# Designing a minibinder against an HNH endonuclease

The target was an HNH endonuclease from Betaproteobacteria.

Target sequence: MSDVTEVHQEKETLSVEVNIPGHAPRTTTALFARTRKILLEREGARCFICNATAEQSGHPLEAHHHPIERSLAEMIDWDRFKQDAQAGYWGPNIQAFDWASFTDWTQFVDDMTVNGMLVCRTHHTAKDSGIHTLPFPLWVAQKYAKEGYAFSDLETIHHYDVDVK

Starting binder sequence: SRRRRIRREIRREIRRISREADENPDDPVVLYNLLMEAFELMRYLVRTLGDDKELYRMIKRLILKIQRYHFGDR

Predicted complex (target, then binder):
């Protein structure tokens, strides 16, 4: 018997295969454009993680959809998400969103003041430094999936169990 | 040195946040607050020690652990 703990590396390798029944067309809405400006002003035009400006990072800053990925928004049971958001599960900012006027998911998903994070390219998508895998959007979709949207337990659970050995 | 002290602070905070998550696996409000604390710790690391890859990876694992409690399959 070897001591696997000492040899076992803490590697963050996440691989998930999922069935996604459909996607909303990709568009830039007026709400996104307006609230992106508000997010930029609120954050001082700096990356949430490293505080770099666009000039310092060498690339424009990016507005990351967080916690709900736009490509997964149509899979979300919005009644269940709304209930949890109103209960404070997603923090005070999302809790205070005008849920009484909420009738369409773009009203939340494209509002960068509640569903946005300003990041530089390095901390958005770079392999070792990026936060694109954090929080893991597939787990959020799994939690709130509509009927007919499904993750296989094997596809989700086994990937993480293997990484722990 | 200052770098050594900051590394000790970050490791201590990682252990504290991890312990509190383990103690509150079914409390989504606590788990959300711990998630935000882990993001703040990542910001602190990057802004003080740069991209120290070992500590950065440890904080990413901490965030993933909290997300498993909050949103993942049990």
């Amino acid at each position: 018997m070897s001591d696997v703990t000492e040899v076992h590396q803490e590697k963050e390798t996440l691989s998930v295969e999922v069935n996604i029944p459909g996607h909303a067309p990709r568009t830039t809405t007026a709400l996104f454009a307006r609230t992106r400006k508000i997010l930029l002003e609120r954050e001082g035009a700096r990356c949430f993680i490293c505080n770099a400006t666009a000039e310092q990072s060498g690339h424009p800053l990016e507005a990351h959809h967080h916690p709900i990925e736009r490509s997964l928004a149509e899979m979300i049971d919005w009644d269940r998400f709304k209930q949890d958001a109103q209960a404070g599960y997603w923090g005070p900012n999302i809790q205070a969103f005008d849920w009484a006027s909420f009738t369409d998911w773009t009203q939340f998903v494209d509002d960068m003041t509640v569903n946005g994070m300003l990041v530089c390219r390095t901390h958005h998508t770079a392999k070792d430094s990026g936060i694109h895998t954090l929080p893991f959007p597939l787990w959020v979709a799994q939690k709130y999936a509509k009927e007919g949207y499904a993750f296989s337990d094997l596809e989700t659970i086994h990937h993480y169990d293997v990484d722990v050995k | 040195s200052r770098r050594r002290r900051i590394r000790r602070e970050i490791r201590r905070e990682i252990r504290r946040i991890s312990r509190e998550a383990d103690e509150n696996p079914d409390d989504p409000v606590v788990l959300y607050n711990l998630l935000m604390e882990a993001f703040e710790l990542m910001r602190y690391l990057v802004r003080t020690l740069g991209d120290d890859k070992e500590l950065y990876r440890m904080i990413k694992r901490l965030i993933l652990k909290i997300q498993r409690y909050h949103f993942g399959d049990r």

All structures and effects on binding were computed, not measured, with each outcome reflecting a prediction of interface quality.

## 1. Positions 53 and 60

The first variant changed the binder's K to I at position 53 and K to E at position 60, and was inferior by the score to the starting design, the initial reference. In helix 3, K53 had lacked a steady partner, while K60 had hydrogen-bonded to the backbone of target D128. The variant could not be placed confidently. A glutamate near that aspartate may have been repelled, although neither substitution was tested alone.

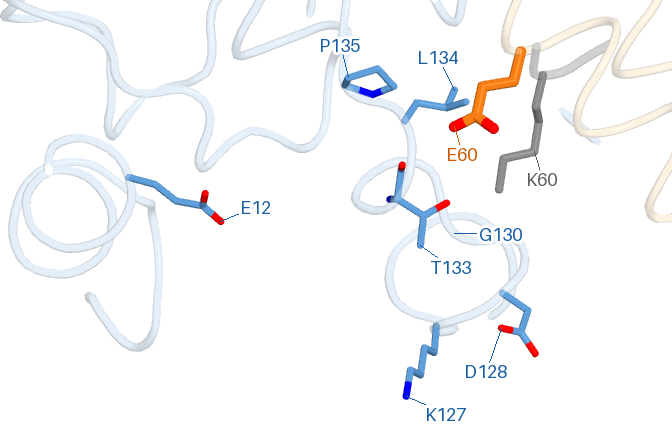
K to E at position 60 near target K127, D128 and T133, with the old side chain gray, the new one orange and target residues blue. Each close-up shows one of several predicted models, with close polar atoms joined by dashes; the discussion ignores those that don't recur across predictions.

## 2. Positions 39 and 73

With F to Y at position 39 and D to V at position 73, the variant was far superior by the score and became the reference. In helix 2, Y39 kept the contact with target F48 and added I49. In the binder's tail, D73 had only grazed target Q142, whereas V73 lay against target V4, T5, E6 and W139. Valine plausibly suited this partly nonpolar patch better than a carboxylate, but either substitution could have contributed. The binder also shifted, its R68 gaining a salt bridge to target E6 and its Y56 leaving target S129.

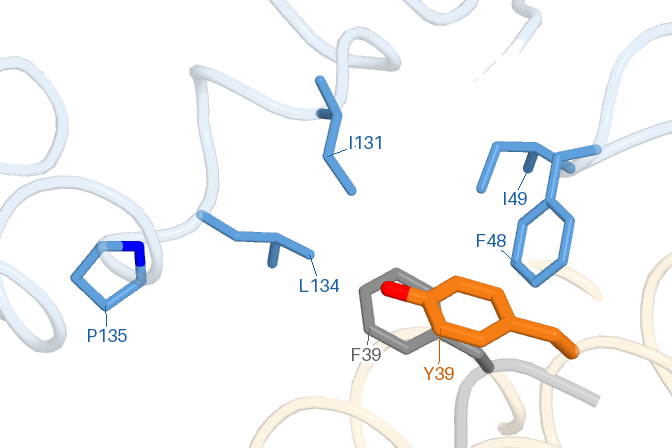
F to Y at position 39, with target F48, I49, I131 and L134.

## 3. Positions 33 and 73

Changing N to R at position 33 and V to R at position 73 gave a far inferior score. N33, in helix 2, had made no lasting contact, while V73 had rested against target W139 and V4 to E6. No reliable arrangement emerged, perhaps because a long, charged arginine fitted poorly where valine had been.

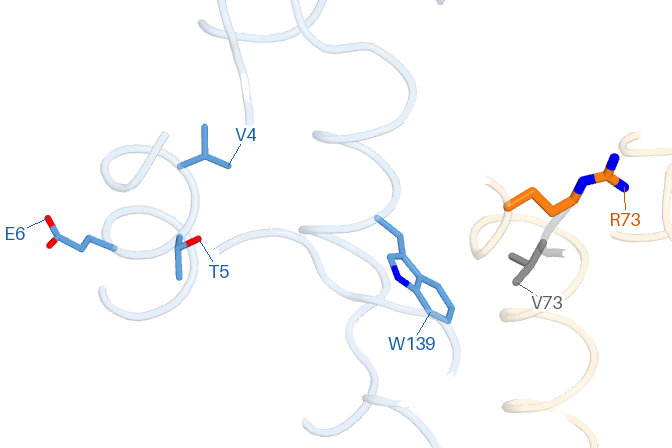
V to R at position 73, with target V4, T5, E6 and W139.

## 4. Positions 32 and 73

The next variant combined Y to L at position 32 with V to F at position 73 and was far inferior by the score. Its placement was uncertain. Leucine removed the helix 2 ring that had lain against target W90 and G91, while phenylalanine kept the tail nonpolar but enlarged it. Lost packing or added crowding could each have been responsible.

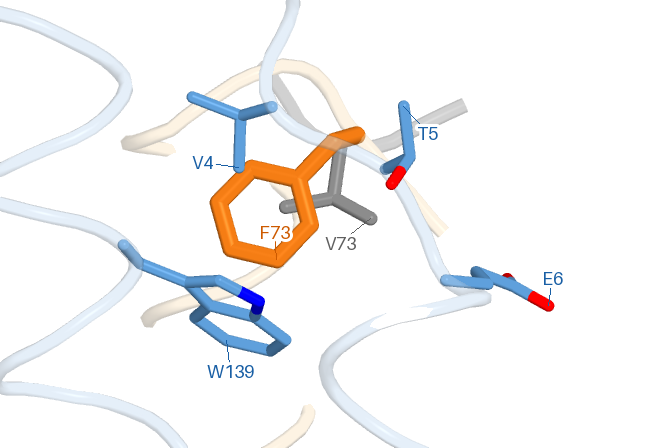
V to F at position 73, overlaid on the reference pose beside target V4, T5, E6 and W139.

## 5. Positions 29 and 71

Together, V to F at position 29 and F to Y at position 71 proved inferior by the score. In helix 2, F29 settled against target A87, G88 and Y89, which valine had only brushed. In helix 3, however, Y71 retained target W90, F136 and V140 but lost W139 and K143. Its hydroxyl may have suited this largely hydrophobic patch poorly. The binder also moved, losing its salt bridge to target E6.

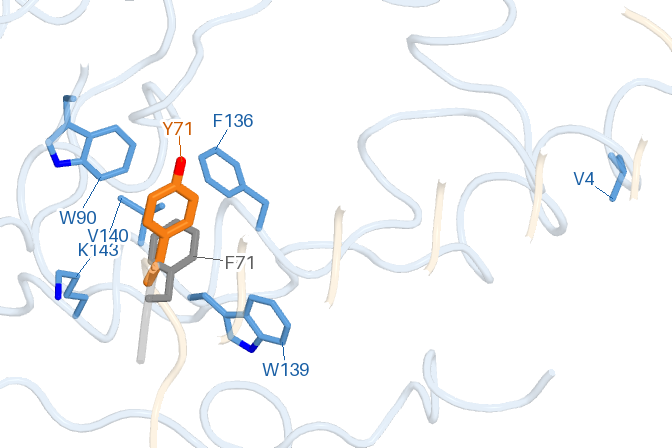
F to Y at position 71 among target W90, F136, W139, V140 and K143.

## 6. Positions 36 and 42

Substituting M to F at position 36 and M to Q at position 42 left the design far inferior by the score. Both sat in helix 2, where M36 had contacted target F48 and M42 had lightly touched target I49. Flexible, nonpolar methionines may have fitted this surface better than a rigid ring or a polar amide, but no dependable complex was predicted to show it.

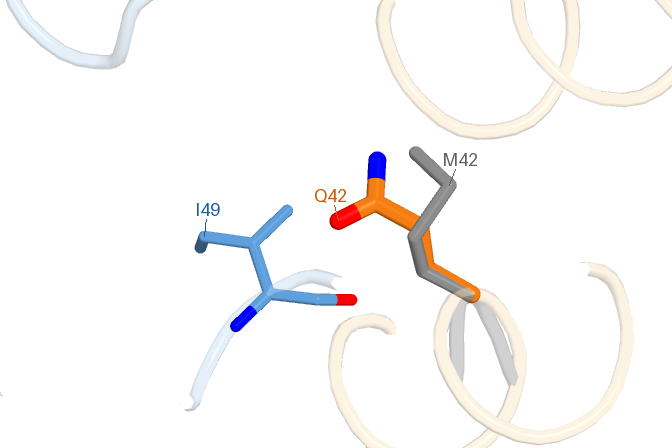
M to Q at position 42, superimposed on the reference pose next to target I49.

## 7. Positions 32 and 71

A variant carrying Y to W at position 32 and F to L at position 71 was superior by the score, and both substitutions were carried forward. W32 kept target W90 and G91, reached P92 and hydrogen-bonded to the W90 backbone. An indole offers both a broad face and an NH donor, which may explain the gain. L71 touched the same five target residues as phenylalanine, so those contacts needed no ring. The pose shifted and binder R68 lost its salt bridge to target E6, suggesting that this bridge was dispensable.

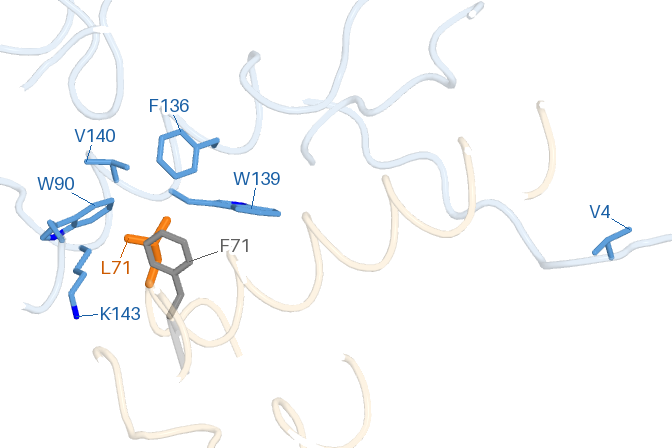
F to L at position 71, with target W90, F136, W139, V140 and K143.

## 8. Positions 39 and 60

Pairing Y to F at position 39 with K to E at position 60 produced an inferior score. F39 still contacted target F48 and I49, but E60 gave up lysine's packing against target I131 and only skimmed D128 and nearby residues. The shifted binder's new contacts with target V162 and V164 did not compensate. Both variants containing E60 had lost ground, which cast suspicion on the charge reversal without isolating it.

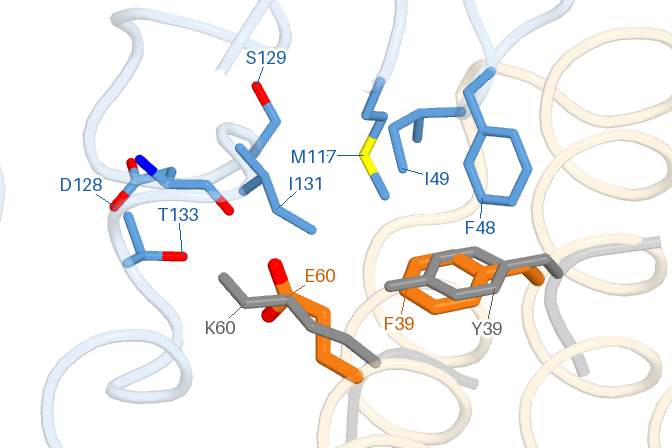
Y to F at position 39 and K to E at position 60, with target F48, I49, D128 and I131.

## 9. Positions 43 and 57

With R to L at position 43 and R to H at position 57, the score was far inferior. R57, in helix 3, had no regular partner, whereas R43, in helix 2, had hydrogen-bonded to the backbone of target F48 and lain against F48, C50 and N51. A leucine side chain cannot donate that bond, making position 43 the likelier cause, though the variant's placement was unresolved.

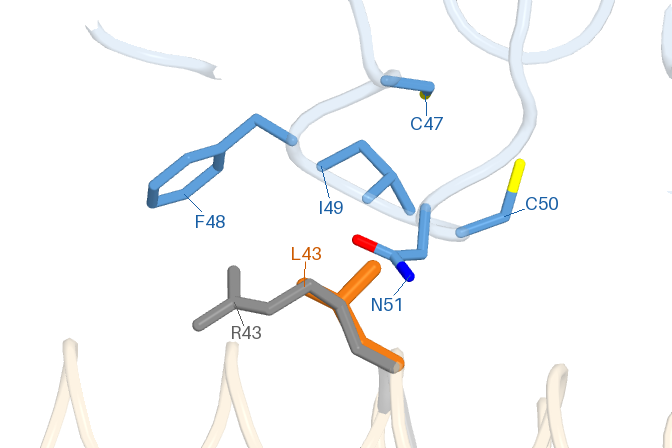
R to L at position 43, laid over the reference pose near target F48, C50 and N51.

## 10. Positions 29 and 54

Changing V to I at position 29 and E to V at position 54 left the score about level, and the reference stood. Isoleucine met target Y89 just as the chemically similar valine had, and position 54, in helix 3, made no steady contact in either form. Binder K60 lost its packing against target I131 at no evident cost.

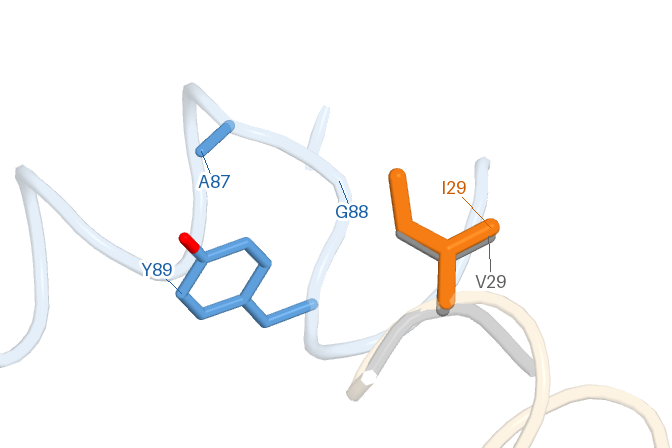
V to I at position 29 beside target A87, G88 and Y89.

## 11. Positions 39 and 71

The combination of Y to W at position 39 and L to F at position 71 was far inferior by the score. Yet W39 added target I131 and L134 to F48 and I49, and F71 kept leucine's partners while its backbone hydrogen-bonded to target K143. These gains did not explain the result. The larger rings may have displaced the binder unfavorably, since it shifted and its Y56 traded a hydrogen bond with target H123 for one with the S129 backbone.

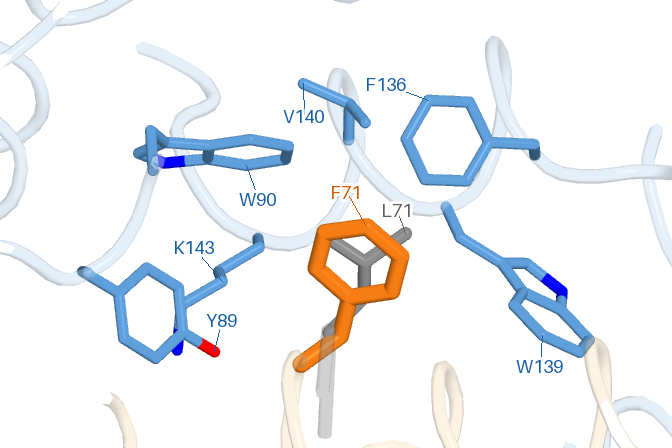
L to F at position 71 amid target W90, F136, W139, V140 and K143.

## 12. Positions 57 and 63

A variant with R to V at position 57 and I to W at position 63 was comparable by the score and was not adopted. Position 57 remained without a steady partner. Further along helix 3, I63 had contacted target I131, whereas W63 reached target I49 in a shifted pose, apparently an even exchange of hydrophobic contacts.

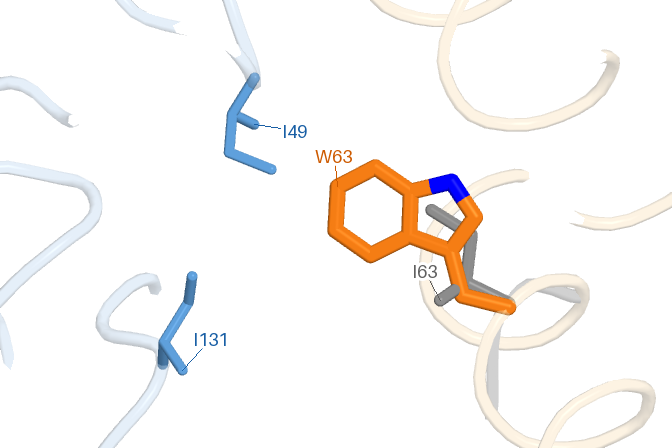
I to W at position 63, with target I49 and I131.

## 13. Positions 28 and 61

Introducing P to W at position 28 and R to Y at position 61 made the design inferior by the score. Early in helix 2, W28 added target G88 to proline's contact with Y89. In helix 3, Y61 grazed target Y160, where arginine had made no steady contact. The binder moved, and its W32 lost both target P92 and the hydrogen bond to W90, possibly outweighing the additions.

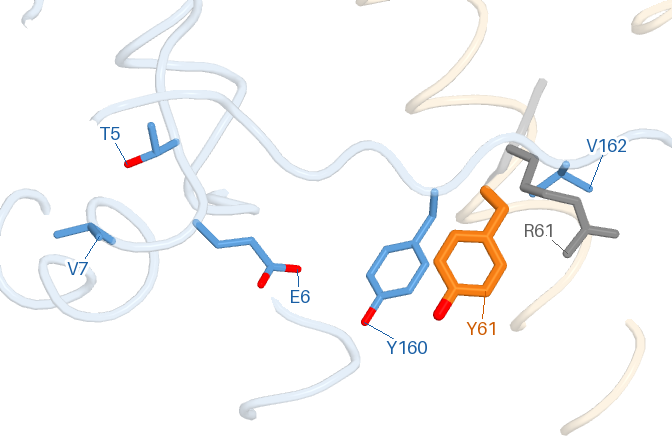
R to Y at position 61 near target V7, Y160 and V162.

## 14. Positions 46 and 74

Substituting V to H at position 46 and R to P at position 74 gave a superior score, and this variant became the reference. In helix 2, H46 lay against target C50 as valine had, and the binder's last residue had no stable contact before or after. The contacts therefore left the improvement unexplained. A better fit for histidine or a stiffer tail were both possible.

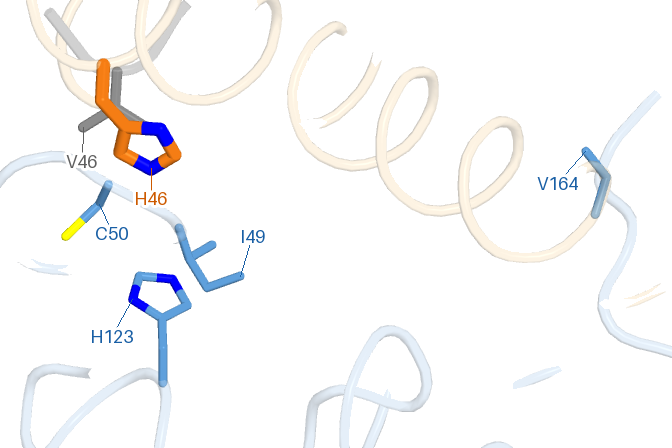
V to H at position 46, with target I49, C50, H123 and V164.

## 15. Positions 42 and 71

The variant with M to Q at position 42 and L to Q at position 71 was far inferior by the score. Q42 replaced packing against target I49 with a hydrogen bond to its backbone. Q71 kept only target W139 of leucine's five partners, and binder K60, I63 and V73 also lost contacts. Polar amides were probably poor replacements on these hydrophobic surfaces, though their separate effects remained unknown.

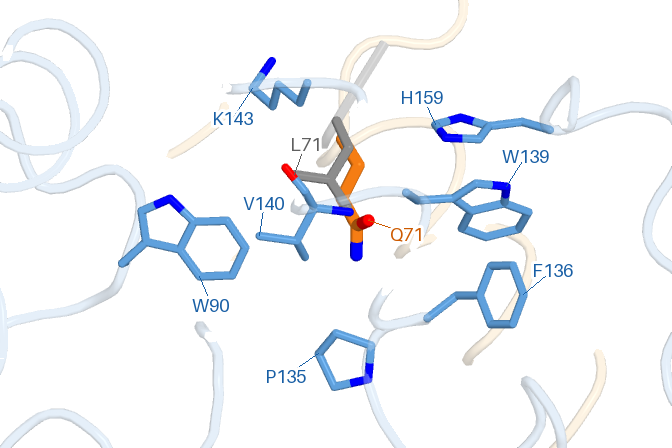
L to Q at position 71, with target W90, F136, W139, V140 and K143.

## 16. Positions 22 and 39

Combining D to F at position 22 with Y to E at position 39 proved inferior by the score. Position 22, in helix 1, had no steady partner either way. E39 retained target F48 but lost I49, as did binder M42, and binder V29 left target Y89. A carboxylate probably covered the nonpolar target pair F48 and I49 less well than tyrosine's ring.

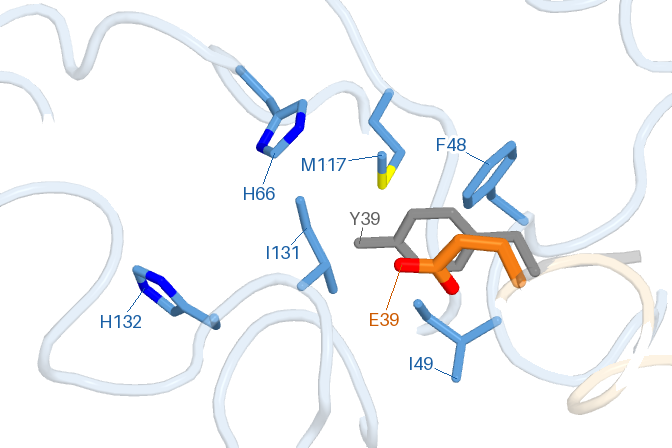
Y to E at position 39 near target F48, I49, H66 and I131.

## 17. Positions 28 and 61

With P to D at position 28 and R to S at position 61, the variant was far inferior by the score. In the reference, P28 had rested on target Y89 and R61 had reached target V164. Aspartate and serine offered less nonpolar surface for those contacts, a plausible cause that could not be checked without a trustworthy pose.

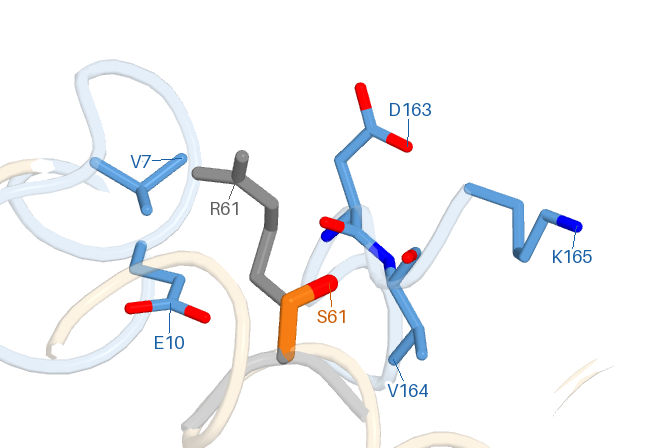
R to S at position 61, mapped onto the reference pose near target D163, V164 and K165.

## What the predictions favored

The best design was variant 14, far superior to the start by the score and with a confidently predicted interface. It carried Y39 and V73 from variant 2, W32 and L71 from variant 7, and its own H46 and P74.

Final binder sequence: SRRRRIRREIRREIRRISREADENPDDPVVLWNLLMEAYELMRYLHRTLGDDKELYRMIKRLILKIQRYHLGVP

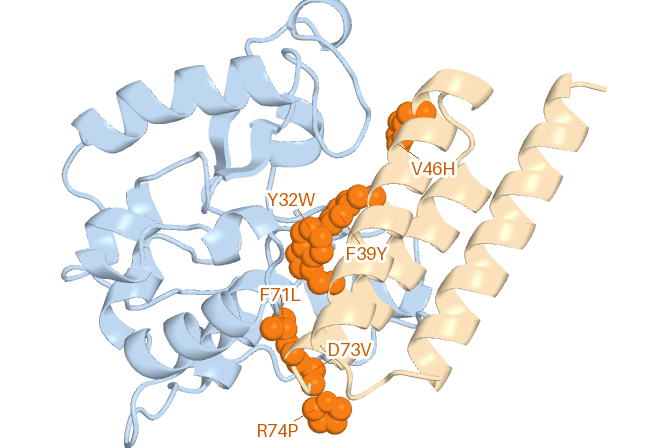
The final complex, with the target pale blue, the binder pale orange and side chains that differ from the start as orange spheres.

Binder helices 2 and 3 carried the modelled interface. Because substitutions came in pairs, preferences at single positions remained inferences. In helix 2, the predictions favored compact nonpolar residues at 28 and 29 against target Y89, and tryptophan at 32 along target Y89 to P92. Around target F48 to N51, they favored tyrosine at 39, methionine at 42, arginine at 43 for its backbone hydrogen bond, and possibly histidine at 46.

In helix 3, they favored keeping K60 and R61, with leucine at 71 against target W90, F136, W139, V140 and K143. Binder L64, Q67, R68 and the tail's small, nonpolar V73 also met target W139, while binder H70 hydrogen-bonded to the backbone of target Y89.

The predictions argued against acidic residues at binder positions 28, 39 and 60, glutamine at 42 and 71, leucine at 32 and 43, tryptophan at 28 and 39, and large side chains at 73. Extra contacts alone did not ensure better predicted binding, particularly when the binder shifted and gave up others.